Client: What is the target?

Consultant: It is a bacterial DUF2442 domain-containing protein, possibly just one domain of it. The site spans short helices, strands and loops, mixing exposed hydrophobic side chains with acidic ones.

Client: Here is the target sequence: MSTAIEIVEARLNRIEVTDIEITAFLSDGRRISVPLAWSWRLSDATPKQRQNYEIIGNGQGIHWPDIDEDISVEGMLLGIPARHRQFSFA

And here is the starting minibinder, 91 residues long: SEEDERFFEKLLERIQERLGLSDEQATAIATFYSAIRRMRGLDEDSPEYQRARAERIAAHAAMRELGVDFGEDIAEAEEIFKEVAAEMAAQ

Predicted complex (target, then binder):
């Protein structure tokens, strides 16, 4: 196996949403947490609304229908909390 | 409560120590996380929960208005929140 393409290959197995964080558990074994405060919609949502989500795009993203919010796995990976938010995310 | 006030003061002091923020920015962040902590112990239907939730929402909006960096500053502030919460629980 001489060629490895590491482009958006990680998919969500599941997520955990708390009152301060979203944690994604990825198919390649990685785990990433981002602050809930990054999304004003998720931050202002009720606990019930936060738990009402759908994994979409065959594991590439998450949609919260009650608050019309979407987060992509790529967006979580690129939005590193210890670094500046200098990249655009959808 | 006295415990809630102690938590807020400790959190605010730590944020001010570790982050180069204005007093207004640090206060908004401390208010945001303190409200979250208060909500954890309250019934969602209670007036106290709704007041804390309203404070949380207002503080979040203030953080945006005051130009808080929602990447680096919030990530560090969240870590500080977890540290202070653990310290208070151990007392």
């Amino acid at each position: 196996m001489s060629t490895a393409i590491e482009i958006v290959e990680a998919r969500l197995n599941r997520i955990e949403v708390t009152d301060i964080e979203i944690t994604a558990f990825l198919s390649d074994g990685r785990r990433i947490s981002v602050p809930l405060a990054w999304s004003w919609r998720l931050s202002d949502a009720t606990p019930k609304q936060r738990q009402n989500y759908e994994i979409i795009g065959n594991g590439q993203g998450i949609h919260w229908p009650d608050i019309d919010e979407d987060i992509s796995v790529e967006g979580m990976l690129l939005g590193i909390p210890a670094r500046h938010r200098q990249f655009s995310f959808a | 409560s006295e415990e809630d006030e102690r938590f807020f003061e400790k959190l605010l002091e730590r944020i001010q120590e570790r982050l180069g923020l204005s007093d207004e920015q640090a206060t908004a962040i401390a208010t945001f996380y303190s409200a979250i902590r208060r909500m954890r112990g309250l019934d969602e239907d209670s007036p106290e929960y709704q007041r804390a939730r309203a404070e949380r929402i207002a503080a979040h909006a203030a953080m945006r208005e005051l130009g808080v960096d929602f990447g680096e500053d919030i990530a560090e502030a969240e870590e500080i929140f977890k540290e202070v919460a653990a310290e208070m629980a151990a007392q």

Consultant: Its second, third and fourth helices and a loop meet the target around D19 to E21 and P35 to R50. All the structures and binding effects here come from computation rather than measurement. Each round changes the binder and is compared with the parent, the best design so far.

Client: What does R53F+F81M do?

Consultant: Predicted binding is much weaker. In the parent, R53 hydrogen-bonds to the backbone of target D44, and F81 rests on target I20. The variant has no reliable placement, so neither swap can be singled out.

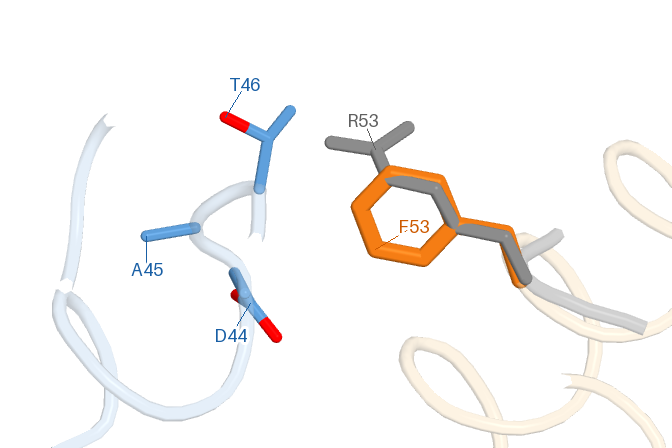
R53F near target D44, A45 and T46, with the old side chain gray, the new one orange and target residues blue. Dashes in these pictures mark polar contacts in a single prediction; the description keeps to bonds found in a majority of the models.

Client: And L19I?

Consultant: Predicted binding is essentially unchanged, so the parent stays. Neither side chain at this binder loop position keeps contact with the target.

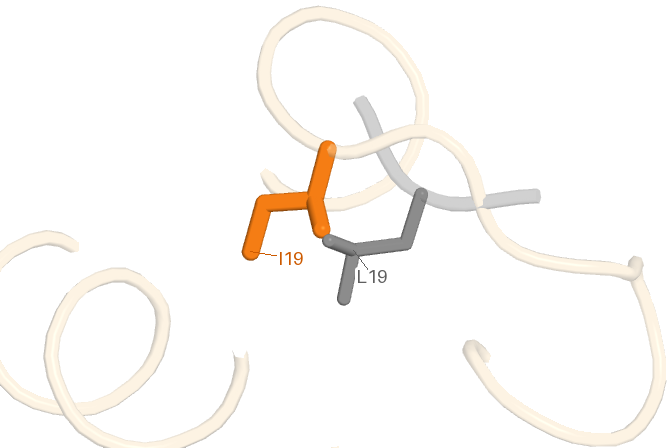
L19I, with no target residue near enough to draw.

Client: What about Y49W?

Consultant: It is about as likely to bind, by the model, and is not kept. The tyrosine on helix 3 only grazes target P47, while tryptophan lies against it, apparently to little benefit.

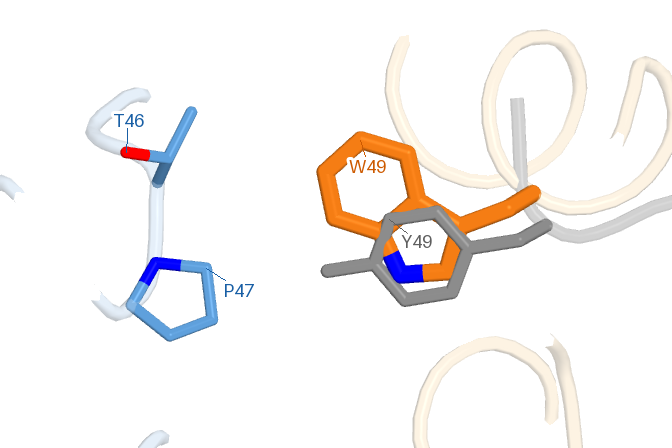
Y49W beside target T46 and P47.

Client: How does S34G+I57Q fare?

Consultant: Predicted binding is stronger, and this becomes the parent. Binder position 34 stays clear of the target. On helix 3, Q57 sits against target D44 as isoleucine did, and a polar amide may suit that acidic neighbor better, though the swaps cannot be credited separately. The gain comes despite binder R56 losing its hydrogen bond to the backbone of target D19.

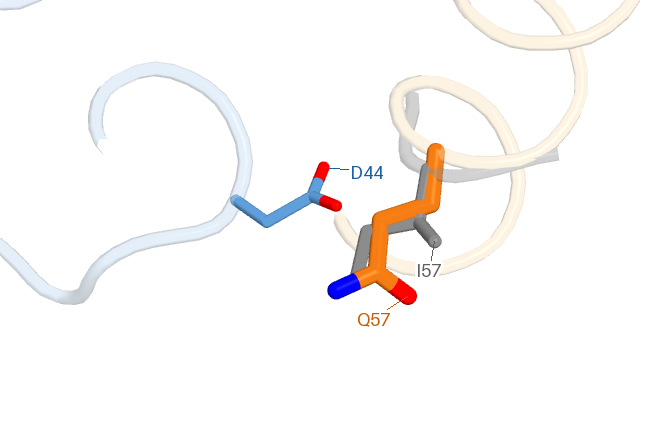
I57Q beside target D44.

Client: Next, R56W+E78N?

Consultant: By the model, it is far less likely to bind. On helix 3, W56 lies against target S43 and D44, giving up arginine's hydrogen bond to the S43 backbone. On helix 4, N78 removes a negative charge near target E21, bonds to the I20 backbone and touches P35. Binder H60 also stops packing against target A37. Either swap could be responsible.

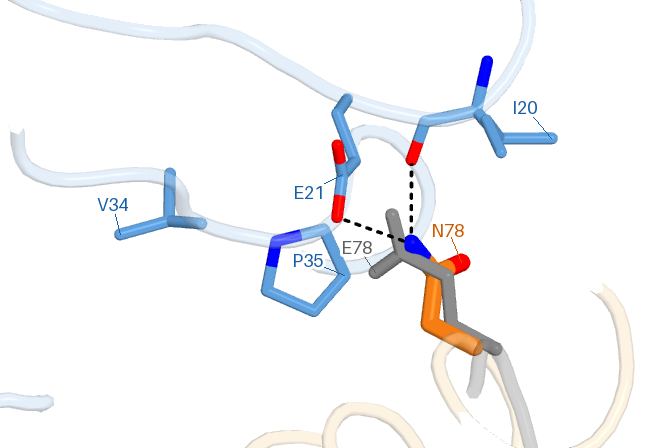
E78N with target I20, E21, V34 and P35.

Client: What happens with K82Y?

Consultant: Predicted binding weakens. Both side chains reach from helix 4 to target I20, but lysine's salt bridge with target E21 becomes a neutral hydrogen bond. That suggests the positive charge matters.

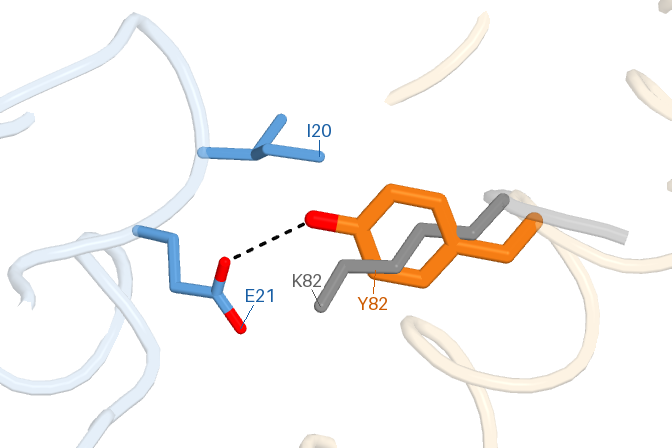
K82Y beside target I20 and E21.

Client: And Q57E?

Consultant: It is less likely to bind, by the model. Glutamate touches target D44 as glutamine does, but brings a negative charge up to another. The shapes are nearly identical, so repulsion is the probable cause.

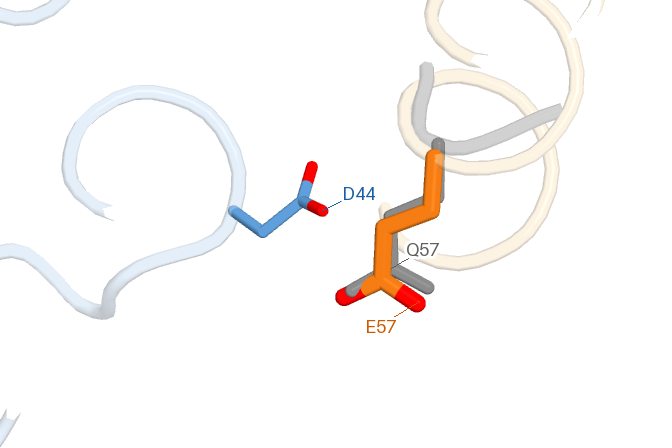
Q57E next to target D44.

Client: How about E78L?

Consultant: Predicted binding is stronger, and the swap joins the parent. Leucine keeps the contacts with target I20 and E21, extends to P35 and removes the like charge beside E21. A hydrophobic side chain plausibly fits better between an isoleucine and a proline. Elsewhere, binder R53 gains a salt bridge with target D44, and binder A61 meets target W40.

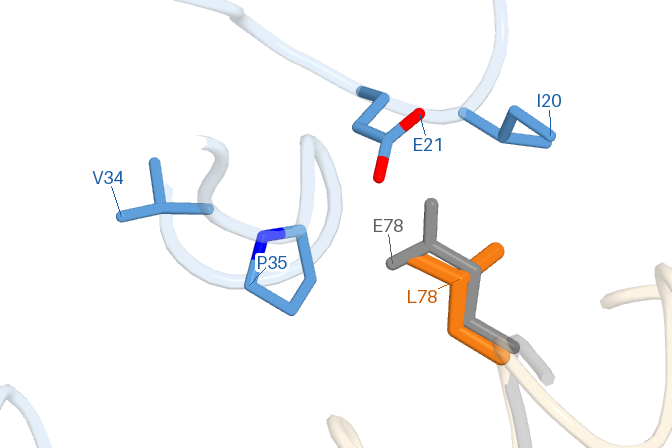
E78L among target I20, E21, V34 and P35.

Client: What does H60I do?

Consultant: The model makes it less likely to bind. Histidine on helix 3 packs against target A37 and W40 and hydrogen-bonds to the A37 backbone. Isoleucine touches W40 and S43 but cannot form that bond, which may explain the drop. Contacts also shift elsewhere, with binder K82 leaving target I20.

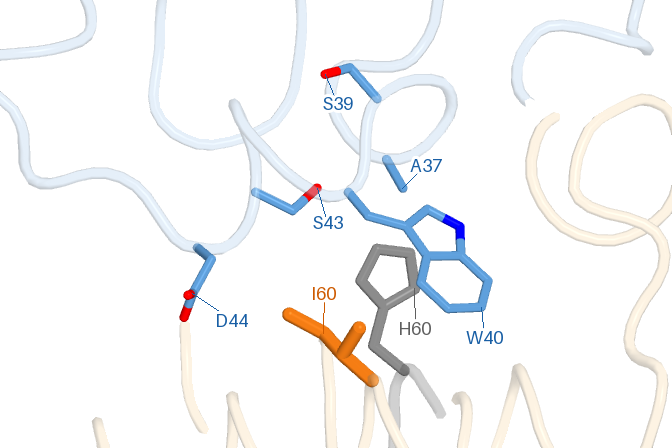
H60I with target A37, S39, W40, S43 and D44.

Client: And R53F+R56Q?

Consultant: Predicted binding is far weaker. Both parent arginines form salt bridges with target D44, and both bridges go. F53 also loses the bond to the D44 backbone, resting on target A45 and T46 instead, while Q56 keeps the bond to target S43. Stripping positive charge from around an aspartate seems costly, though binder H60 and F70 also lose packing on target A37.

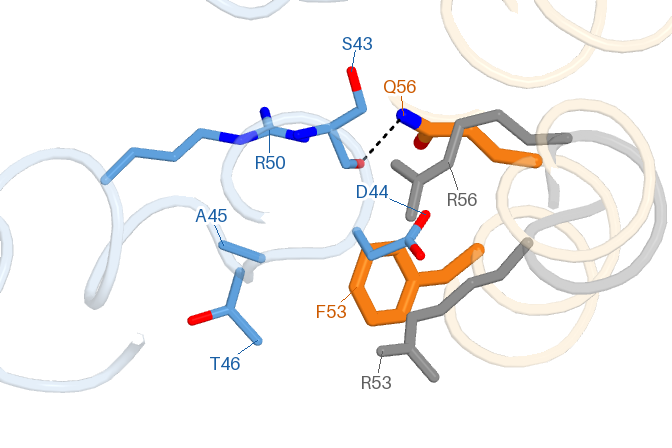
R53F and R56Q with target S43, D44, A45, T46 and R50.

Client: What about R40Y?

Consultant: This variant is much less likely to bind, by the model. The arginine on helix 2 forms a salt bridge with target D19, whereas tyrosine merely leans on it. Binder R53 also loses its bridge to target D44. As a lone swap, this is good evidence that D19 favors a positive partner.

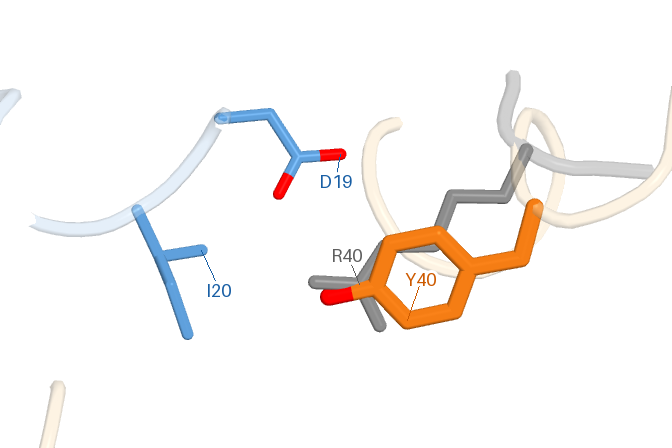
R40Y beside target D19 and I20.

Client: How does I74T+K82E turn out?

Consultant: Predicted binding falls sharply. I74 on helix 4 covers target P35, while the smaller threonine only brushes P35 and A37. E82 gives up the contact with target I20 and turns the attraction to E21 into repulsion. Both look unfavorable, but their shares are unknown.

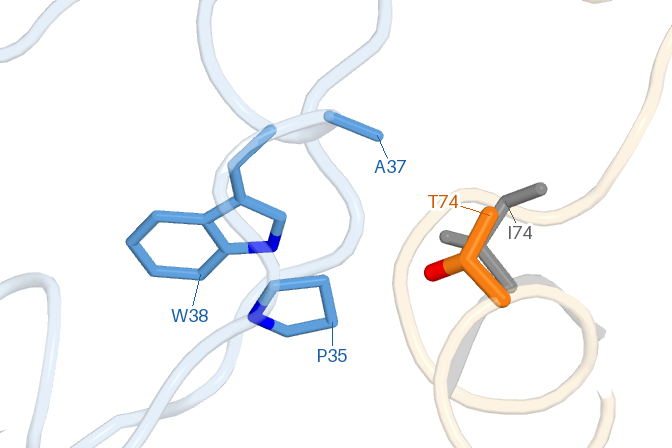
I74T near target P35, A37 and W38.

Client: And L78Y+K82R?

Consultant: By the model, binding is far less likely. Y78 keeps leucine's contacts with target I20, E21 and P35 and adds a hydrogen bond to E21. R82, although still positive, hardly reaches I20 or E21, and the salt bridge is gone. The bulkier pair may fit poorly together, so charge alone does not seem sufficient.

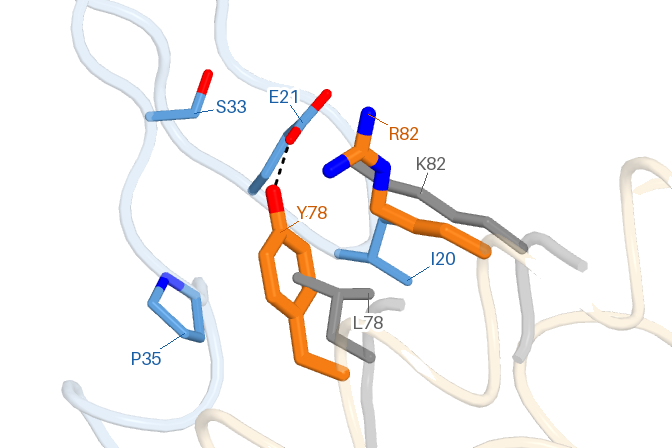
L78Y and K82R with target I20, E21, S33 and P35.

Client: What about F70Y+L78Y?

Consultant: Predicted binding is weaker. In the binder's loop, Y70 packs on target A37 and W38 and keeps the backbone hydrogen bond to W38, just like phenylalanine. Y78 again adds a bond to target E21. Binder A61 leaves target W40, but the contacts do not clearly explain the decline.

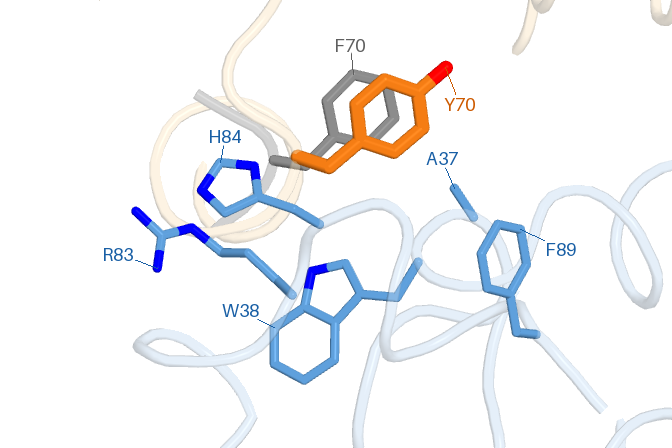
F70Y with target A37, W38, R83, H84 and F89.

Client: What does L78A do?

Consultant: It makes predicted binding much weaker. Alanine is too short to hold leucine's contacts with target I20, E21 and P35, and binder R53 loses its bridge to target D44. So avoiding a negative charge here is apparently not enough: the side chain also has to fill the space.

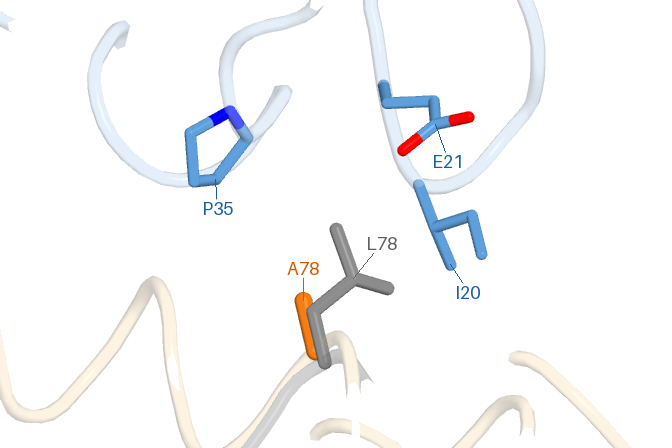
L78A near target I20, E21 and P35.

Client: And A75P?

Consultant: It is more likely to bind, by the model, and becomes the parent. Alanine on helix 4 only skims target P35, whereas proline's ring packs against it. Proline often disrupts helices, but may be tolerated this near the start of one. The R53 salt bridge to target D44 disappears here too, so that bridge does not seem essential.

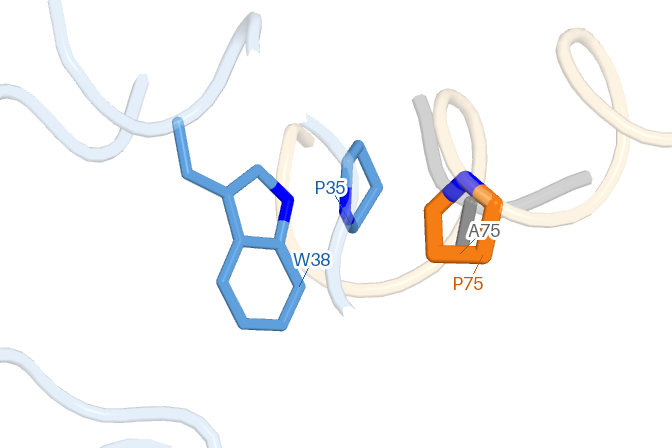
A75P beside target P35 and W38.

Client: How about A61G+V68T?

Consultant: Predicted binding hardly moves, and the parent stays. Glycine on helix 3 gives up most of alanine's contact with target W40, while loop position 68 has no lasting target contact either way. The alanine's contribution appears small.

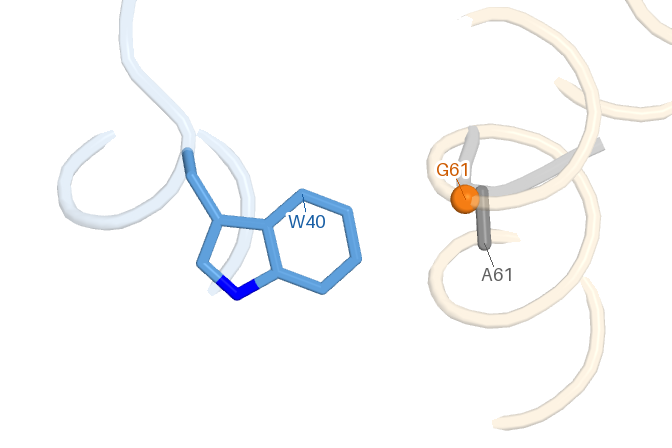
A61G next to target W40.

Client: What happens with G71F?

Consultant: The model finds it about equally likely to bind, so it is not carried forward. The loop glycine scarcely meets target W38, while phenylalanine reaches target W38, G79 and P81. The contacts do not explain why this brings no gain.

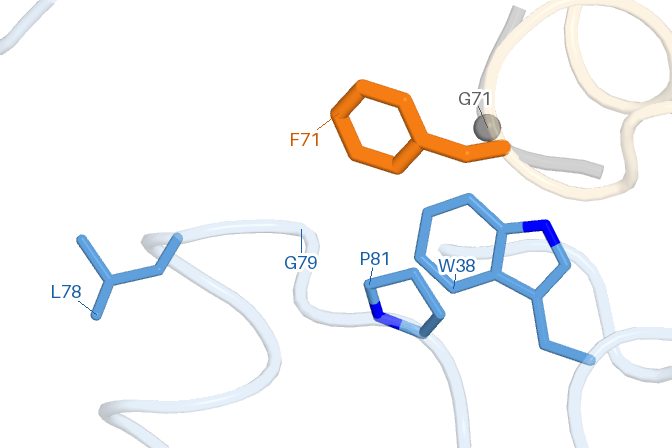
G71F with target W38, L78, G79 and P81.

Client: And Y33K+F70W?

Consultant: Predicted binding is far weaker. In the parent, Y33 on helix 2 covers target I20, and F70 fits against target A37 and W38. Lysine may cover I20 poorly, or tryptophan may be too large, but the model cannot place this variant with confidence, so both are guesses.

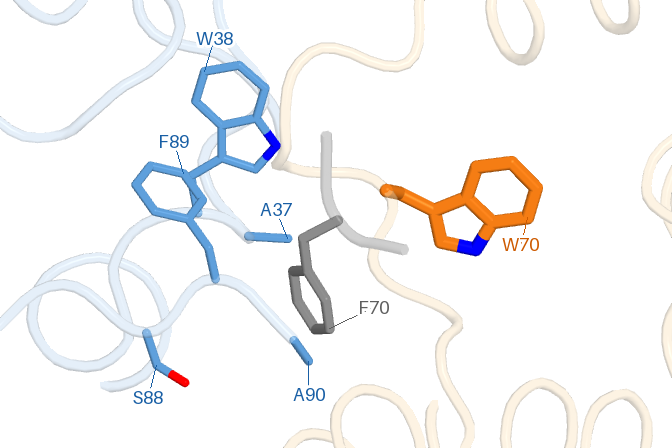
F70W, with the variant laid onto the earlier design's pose, near target A37, W38, S88, F89 and A90.

Client: Which design is best overall?

Consultant: The one carrying S34G+I57Q+A75P+E78L. Its predicted binding is much stronger than the starting design's, and its interface is modelled with confidence.

Its sequence is: SEEDERFFEKLLERIQERLGLSDEQATAIATFYGAIRRMRGLDEDSPEYQRARAERQAAHAAMRELGVDFGEDIPEALEIFKEVAAEMAAQ

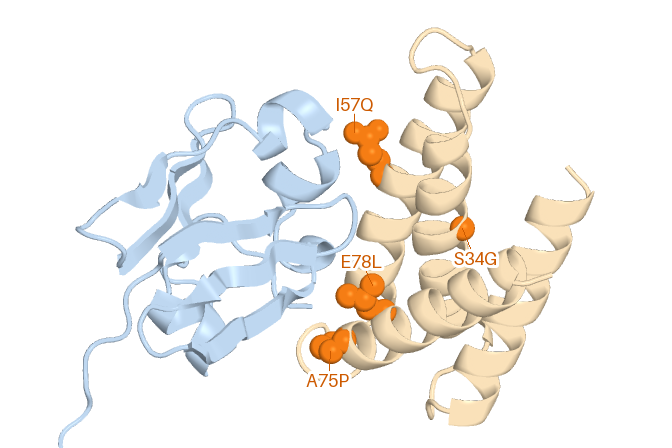
The whole final complex, with the target pale blue, the binder pale orange and side chains that differ from the start as orange spheres.

Client: So what does this target want from a binder?

Consultant: The predictions favor snug hydrophobic packing on target I20 and P35, with leucine at binder position 78 and proline at 75. Binder Y33, I36, I74 and F81 also cover that patch, though none is tested alone. At target A37, W38 and W40, they favor binder H60 with its hydrogen bond to the backbone, alongside F70.

Around these patches, they favor positive partners for the acids: binder R40 for target D19, and binder K82 for target E21. Near target S43 and D44, the best design keeps R53 and R56, whose replacements are only tested in pairs, and has a neutral glutamine at 57.

They argue against acidic side chains facing target D44 or E21, against shrinking binder L78, and against trading the salt bridges at binder positions 40 and 82 for tyrosine contacts. Extra aromatic bulk at the rim, at binder position 49 or 71, adds contact without a predicted benefit.